Side-chain changes in a minibinder for a putative zinc protease

The target, a putative ATP-dependent zinc protease domain-containing protein, is shown whole or as one domain: MATLERIVIGRNTRIDFGKRAAGVPAKIDTGADGSAVWASNIRVDKDGVLKFSLFGEGSPHYNGKIFRRTDYSVAMVKSASGHEIIKYRTHFTIRLGGRKMKVLFGLSDRSNHTYPVLIGRRTLQGKFVVDVGVNEIESPKRLQTANLNKELAKNPHKFYKKYHKPKEEAS

The starting binder has 63 residues: MKKKYYEAKTKEELIEIRREIIKSLIGQEATVKLLYEEENGEEFYKAIIKIKDKIFILRQIKR

The predicted pose of the binder on its target:
């Protein structure tokens, strides 16, 4: 039997969602079972069609396109606090570590997360080895684009002054 | 694997059945696949919902 060669990837990397979004920052998280991607406007219409936009306001990859999926998963999960949360998952074809693959992603509001994408064990299993010493995204500080988007949408003029001028935010 | 069939003349009846099945999901994950079937130029609602070891097949029928 031929030796199965696994692709080495870092603790983070950039992935592609086809031609829709290239170079998307992703956290490689061996502590997570499933993968997740930042999505907004997540809903199911009366006919049962899942609708969402990939990413959200302030992401350089956001364009507001509404995806419609007729093949997806749904779960109602209790949080640690006992609140019920509805989770949707659907597939995207991505390129990760040079490998094109179809991956099941949980859709969530990751606007306040450092990474818009999290890659979990189900995606990594059998295909990748994670070298935690490899850091392909050296300064991830701009990965918190959701907070910047909220500030921008709230007051564009003050947003511009804060990030190109003094940091004070006057009402 | 246990299959359960629901047939109705209207899409609205099947949508309500789908809602009830989905409401029963606490602690479970379901896959949903919407499959419209076409006959004589007319579109008929069909959905397949899988929860663990159960498959629910919802199908709109002609008279």

The binder's second strand pairs with the target's backbone at Thr70, Tyr72 and Val74, and the preceding loop continues the pairing at target Met76. The binder's helix lies against the target's Lys46–Asp47–Gly48 turn. All structures and binding changes here are computational predictions, not observations. Each mutant is made from and compared with the parent, the best design so far. Changed residues are always the binder's.

1. Problem: Ile15 grazes target Lys46 and Asp47. Arg18 hydrogen-bonds to both their backbones and packs on Gly48, while Tyr45 bonds to the Asp47 backbone. What does I15V/R18M/Y45L do? Solution: The modelled interaction gets much stronger, and this mutant becomes the parent. Val15 packs on target Asp47 and Gly48, Met18 brushes Tyr72, and Leu45 grazes Asp47. Binder Lys11 loses its salt bridge to Asp47, but binder Tyr36 gains a bond to that residue's backbone. The turn may fit better against these less polar side chains, though no single change can be credited.

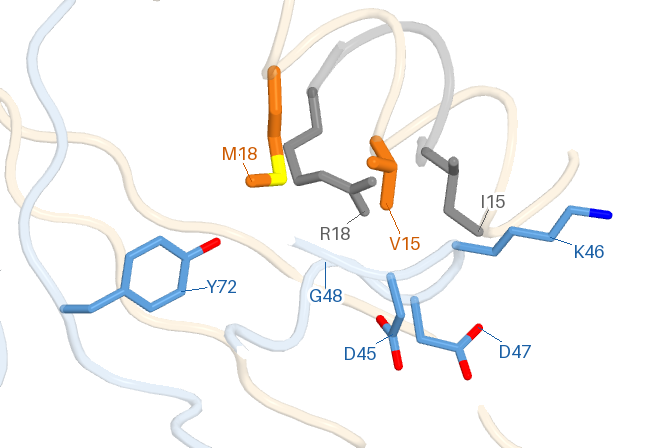
I15V and R18M near target Lys46, Asp47, Gly48 and Tyr72, with old side chains gray, new ones orange and target residues blue. Dashes in these pictures mark polar contacts in a single prediction; the text follows the consensus of the predictions, so the two can differ.

2. Problem: Lys11 sits at the fringe of target Lys46 and Asp47. How does K11R fare? Solution: Predicted binding is about the same, so the parent stays. Arg11 forms a salt bridge with Asp47, perhaps too exposed to water to add much.

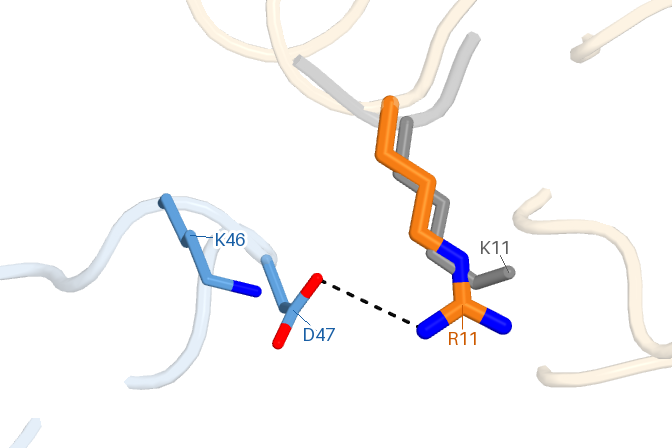
K11R beside target Lys46 and Asp47.

3. Problem: Val15 packs on the target's turn. Glu29 contacts target Ser73, Ala75 and Arg89, and Leu34 covers Gly48, Val49 and Thr70. What follows from V15I/E29D/L34H? Solution: By the model, the mutant is far less likely to bind, and no reliable placement emerges. A shorter acid may miss its partners, or histidine may suit the greasy patch poorly.

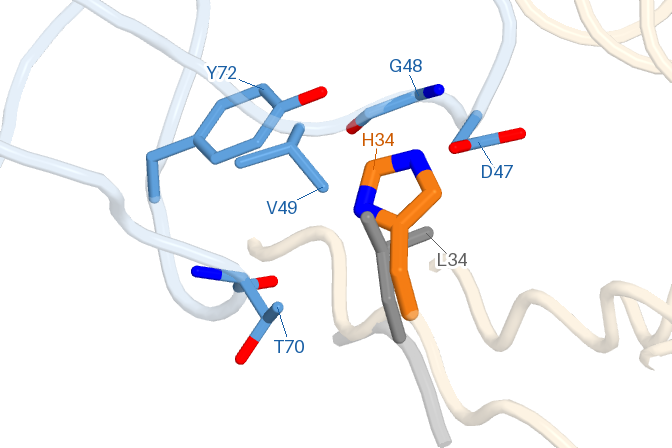
L34H near target Gly48, Val49 and Thr70.

4. Problem: Val32 pairs with the backbone of target Tyr72 and packs against that residue. What about V32K? Solution: The model makes binding much less likely and cannot settle on a complex. Lysine probably puts a charge where a compact nonpolar group belongs.

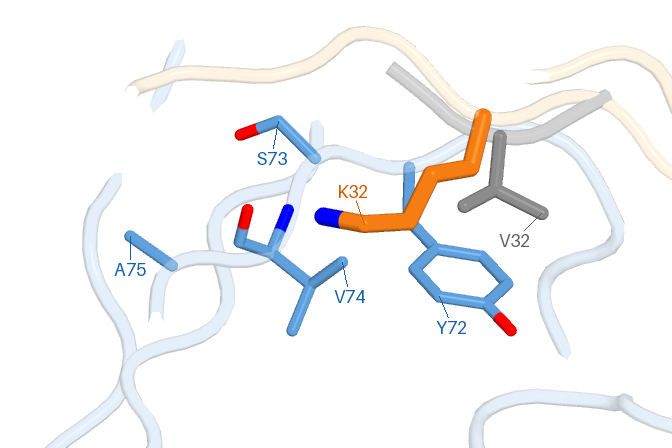
V32K, laid onto the parent's pose, near target Tyr72 and Val74.

5. Problem: Gln28 skims target Val74 to Met76, Val32 packs on Tyr72, and Leu45 grazes Asp47. What is the effect of Q28I/V32T/L45M? Solution: The modelled interaction weakens sharply. Ile28 remains peripheral, Thr32 keeps valine's contacts, and Met45 packs on target Asp47. These contacts do not explain the loss, though burying threonine's hydroxyl could be costly.

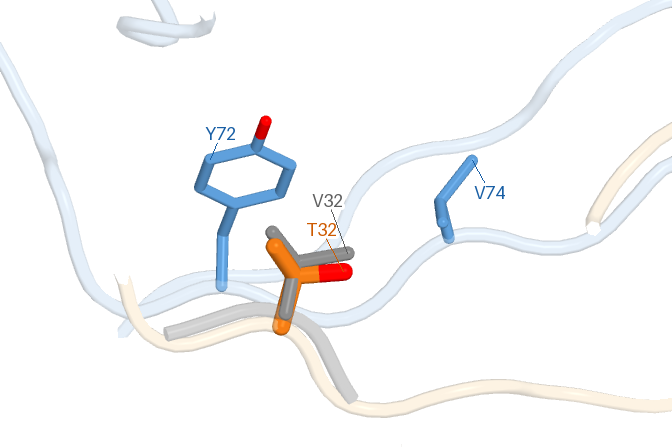
V32T beside target Tyr72 and Val74.

6. Problem: Ile26 packs on target Met76, and Leu34 on Gly48, Val49 and Thr70. How does I26V/L34K compare? Solution: Binding becomes far less likely by the model, with no dependable arrangement. Trimming one hydrophobic contact and charging another could each be responsible.

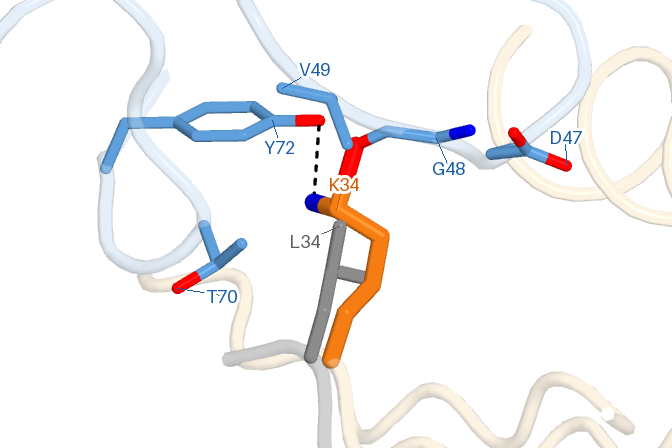
L34K near target Gly48, Val49 and Thr70.

7. Problem: Ile26 and Leu34 hold those same contacts, and Leu45 lies at the edge of target Asp47. What does I26L/L34I/L45W give? Solution: A much weaker modelled interaction results. Leu26 extends to target Val77 and Lys78, and Trp45 bonds to the Asp47 backbone. However, Ile34 misses target Val49, and binder Tyr36 loses its hydrogen bond. Shape may matter more than added contact.

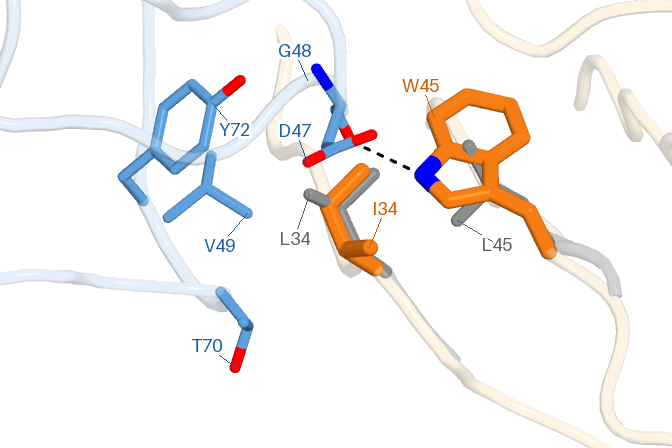
L34I and L45W near target Asp47, Val49 and Thr70.

8. Problem: Lys11 skirts target Lys46 and Asp47, while Ile26 rests on Met76. What happens with K11E/I26A? Solution: Predicted binding falls steeply. Ala26 hardly reaches target Met76, Glu11 stays marginal, and binder Tyr36 loses its bond. Lost packing is a plausible cause, as is an acid placed near target Asp47.

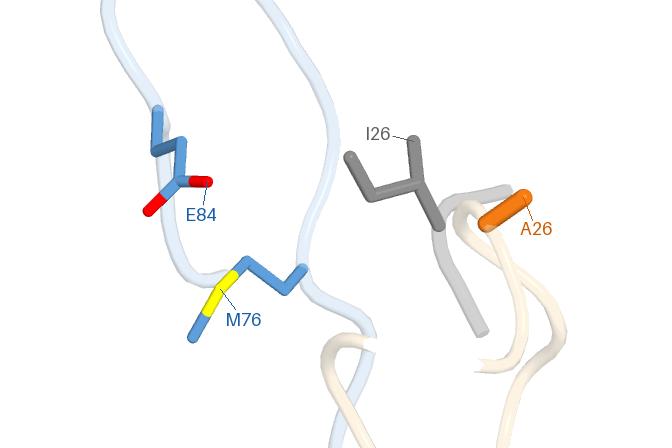
I26A near target Met76 and Glu84.

9. Problem: Tyr36 hydrogen-bonds to the backbone of target Asp47. What does Y36H do? Solution: The modelled interaction gets weaker. His36 makes no lasting contact, probably because it lacks tyrosine's reach. Binder Glu29 also loses its bond to target Ser73.

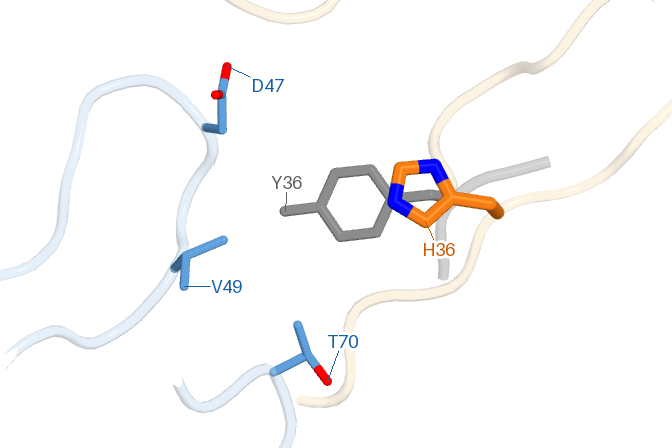
Y36H near target Asp47, Val49 and Thr70.

10. Problem: Ala30 pairs with the backbone of target Val74. How does A30V fare? Solution: The modelled interaction gets stronger, making this the new parent. Val30 shows the same pairing, so contacts alone do not explain the gain. Valine's preference for strands may steady the binding edge.

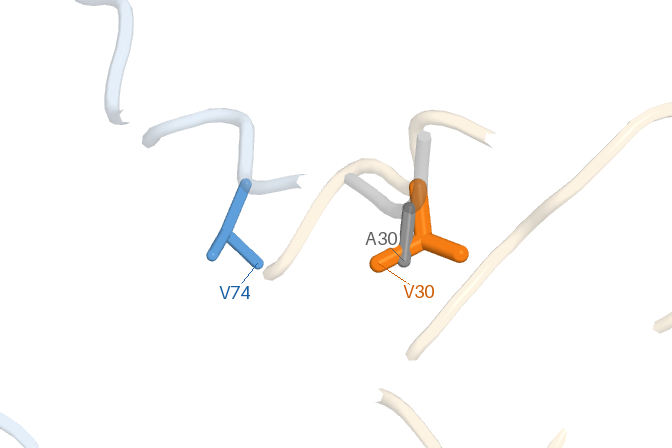
A30V beside target Val74.

11. Problem: Val15 packs on target Asp47 and Val32 on Tyr72, while Leu45 just brushes Asp47. What comes of V15N/V32I/L45R? Solution: This mutant is much less likely to bind, by the model. Asn15 bonds to the target's Lys46 backbone, Ile32 adds packing on Val74, and Arg45 forms a salt bridge and a hydrogen bond with Asp47. Binder Tyr36 loses its bond. The new polar contacts may not repay the cost of shedding water.

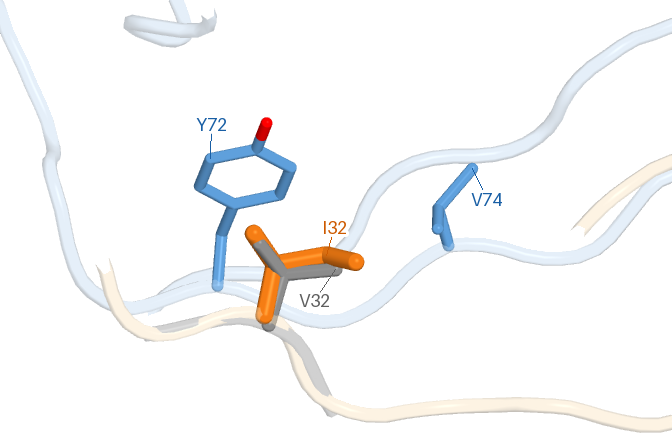
V32I beside target Tyr72 and Val74.

12. Problem: Ile26 now packs on target Met76, Lys78 and Glu84, Gly27 pairs with the Met76 backbone, and Gln28 skims Val74 and Ala75. What does I26A/G27I/Q28Y do? Solution: The modelled interaction becomes far weaker. Ala26 takes over the backbone bond but loses target Lys78 and Glu84. Ile27 makes no steady contact, and Tyr28 stays peripheral. The loop seems to rearrange, perhaps because it needs glycine's flexibility.

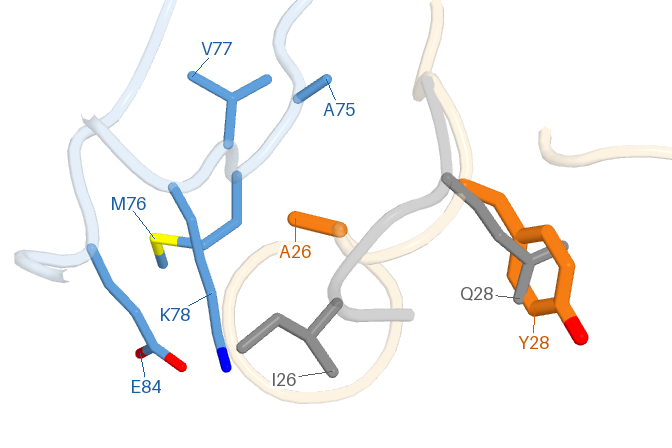
I26A and Q28Y near target Ala75, Met76, Lys78 and Glu84.

13. Problem: Met18 brushes target Tyr72, Ile22 packs on Val74, and Gln28 skims Val74 and Ala75. What is expected of M18I/I22L/Q28E? Solution: The model finds binding much less likely and gives no trustworthy complex. Reshaped helix side chains might spoil the fit against the target's strand, but the cause is unresolved.

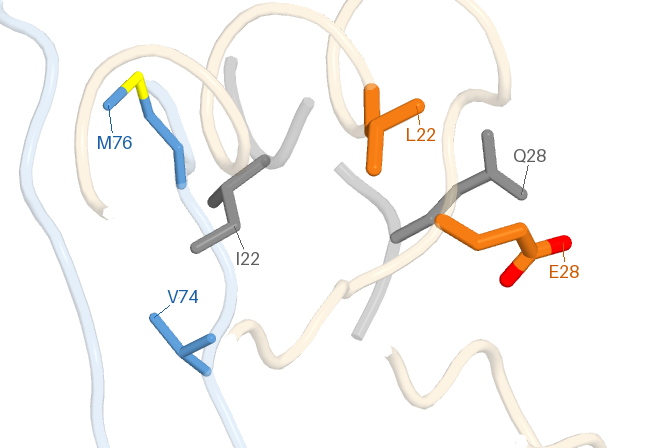
I22L and Q28E, laid onto the parent's pose, near target Val74 and Met76.

14. Problem: Val15 packs on target Asp47, Val30 pairs with Val74, and Leu45 grazes Asp47. How does V15I/V30A/L45Y, which restores three starting residues, compare? Solution: The modelled interaction weakens. Ile15 packs on target Asp47 and Gly48, and Ala30 keeps the pairing. Tyr45 regains its bond to the Asp47 backbone as binder Tyr36 loses its own, suggesting that they compete. Undoing A30V probably contributes too.

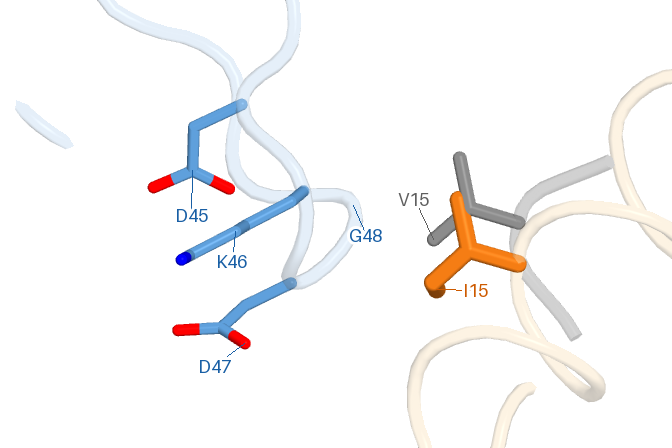
V15I beside target Lys46, Asp47 and Gly48.

15. Problem: Glu12 lightly touches target Lys46, as Leu45 does Asp47. What results from E12S/L45N? Solution: Predicted binding drops greatly. Neither new residue holds a target contact, and binder Tyr36 loses its bond. Leu45 may help position that tyrosine, or Glu12 may supply useful attraction to Lys46.

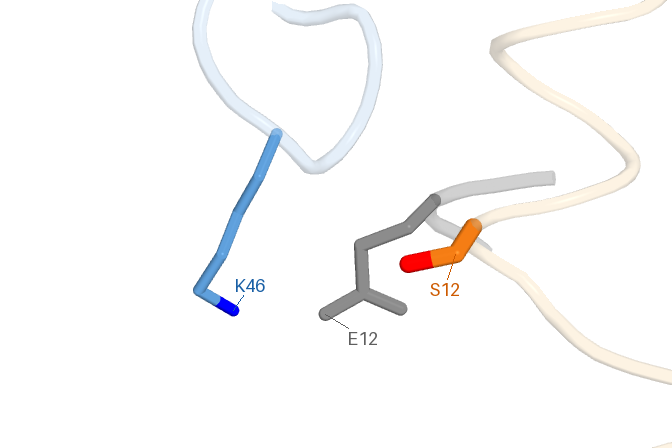
E12S near target Lys46.

16. Problem: Leu34 packs on target Gly48, Val49 and Thr70 and pairs with the Thr70 backbone. What does L34H do alone? Solution: The modelled interaction gets much weaker. His34 keeps those contacts and adds a bond to the target's Gly48 backbone, but binder Tyr36 loses its bond. A polar ring apparently fits poorly here, which could also account for mutant 3.

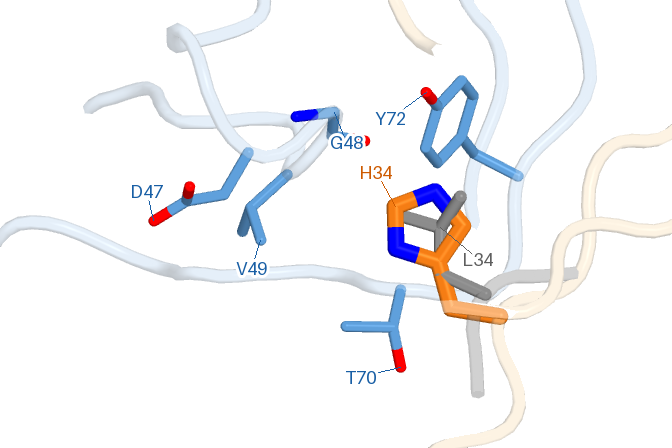
L34H among target Asp47, Gly48, Val49 and Thr70.

17. Problem: Neither Lys4, in the first strand, nor Arg19, in the helix, steadily touches the target. What does K4F/R19F do? Solution: The modelled interaction strengthens, and the mutant becomes the parent. Phe19 packs on target Val44, while Phe4 makes no steady contact and binder Leu34 loses target Val49. The new hydrophobic contact is the likelier cause, though the changes are not tested separately.

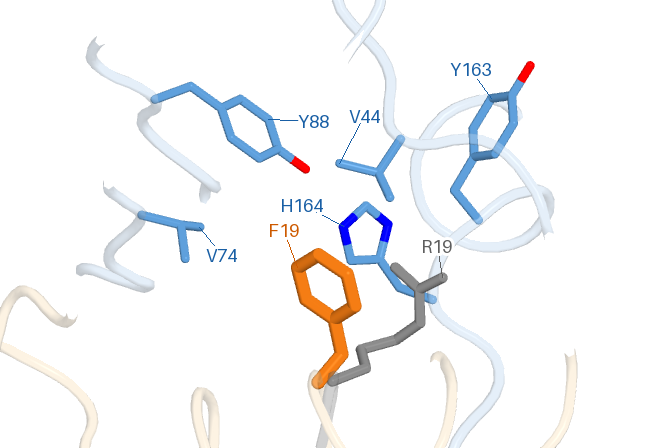
R19F, with the old binder laid onto the new pose, near target Val44, Val74 and Tyr88.

18. Problem: Tyr6 has no stable target contact, Lys23 packs on target Met76, and Val32 on Tyr72. How does Y6Q/K23L/V32S fare? Solution: By the model, binding is far less likely, and the placement is uncertain. Small, polar serine may leave Tyr72 poorly covered, although the other changes could matter too.

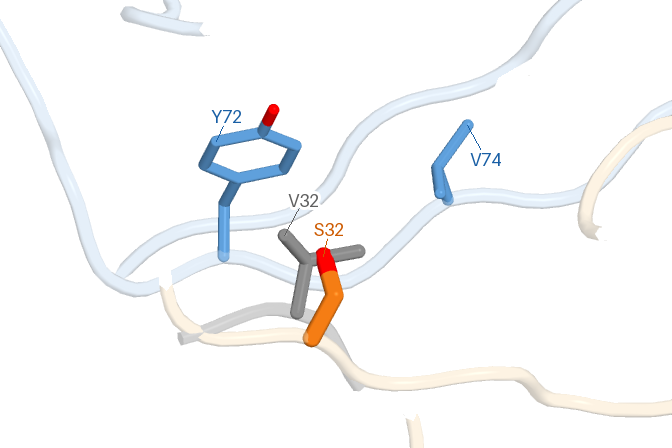
V32S, laid onto the parent's pose, near target Tyr72 and Val74.

19. Problem: Phe19 packs on target Val44, and Leu45 grazes Asp47. What follows from F19T/L45R? Solution: The modelled interaction is much weaker. Thr19 loses Val44, and Arg45 bonds to the Asp47 backbone while binder Tyr36 lets go. Both losses probably count.

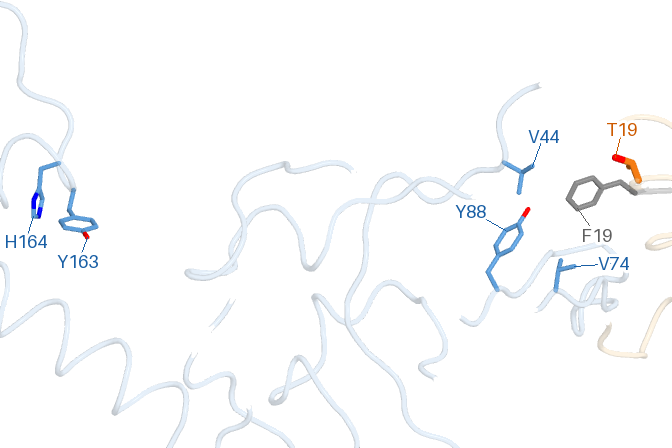
F19T near target Val44, Val74 and Tyr88.

The best design is mutant 17, which carries K4F/I15V/R18M/R19F/A30V/Y45L and is predicted to bind far better than the start: MKKFYYEAKTKEELVEIMFEIIKSLIGQEVTVKLLYEEENGEEFLKAIIKIKDKIFILRQIKR

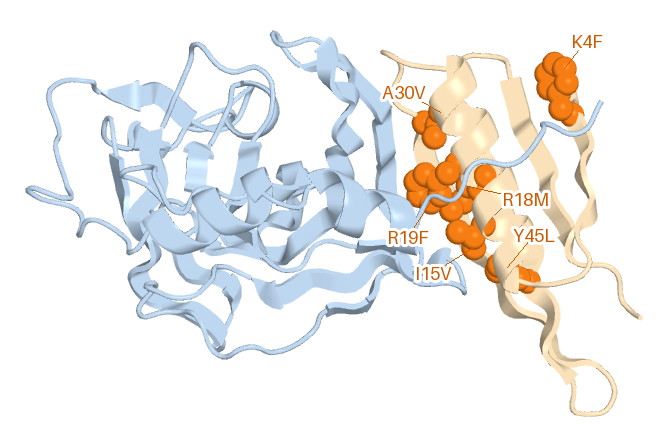
The final complex, with the target pale blue, the binder pale orange and side chains that differ from the start as orange spheres.

The predictions favor a binder that pairs with the target's backbone from Thr70 to Met76, using Gly27, Val30, Val32 and Leu34. Around that pairing they favor well-fitted nonpolar side chains: Ile26 on target Met76, Ile22 on Val74, Phe19 on Val44 and Val15 on the turn. The favored polar contacts are binder Glu29 with target Ser73 and Arg89, and binder Tyr36 with the Asp47 backbone, with leucine retained at binder position 45. Much of this evidence comes from combined changes. The clearest things to avoid are lysine at binder position 32 and histidine at 34 or 36, and an extra salt bridge to target Asp47 brings no predicted gain.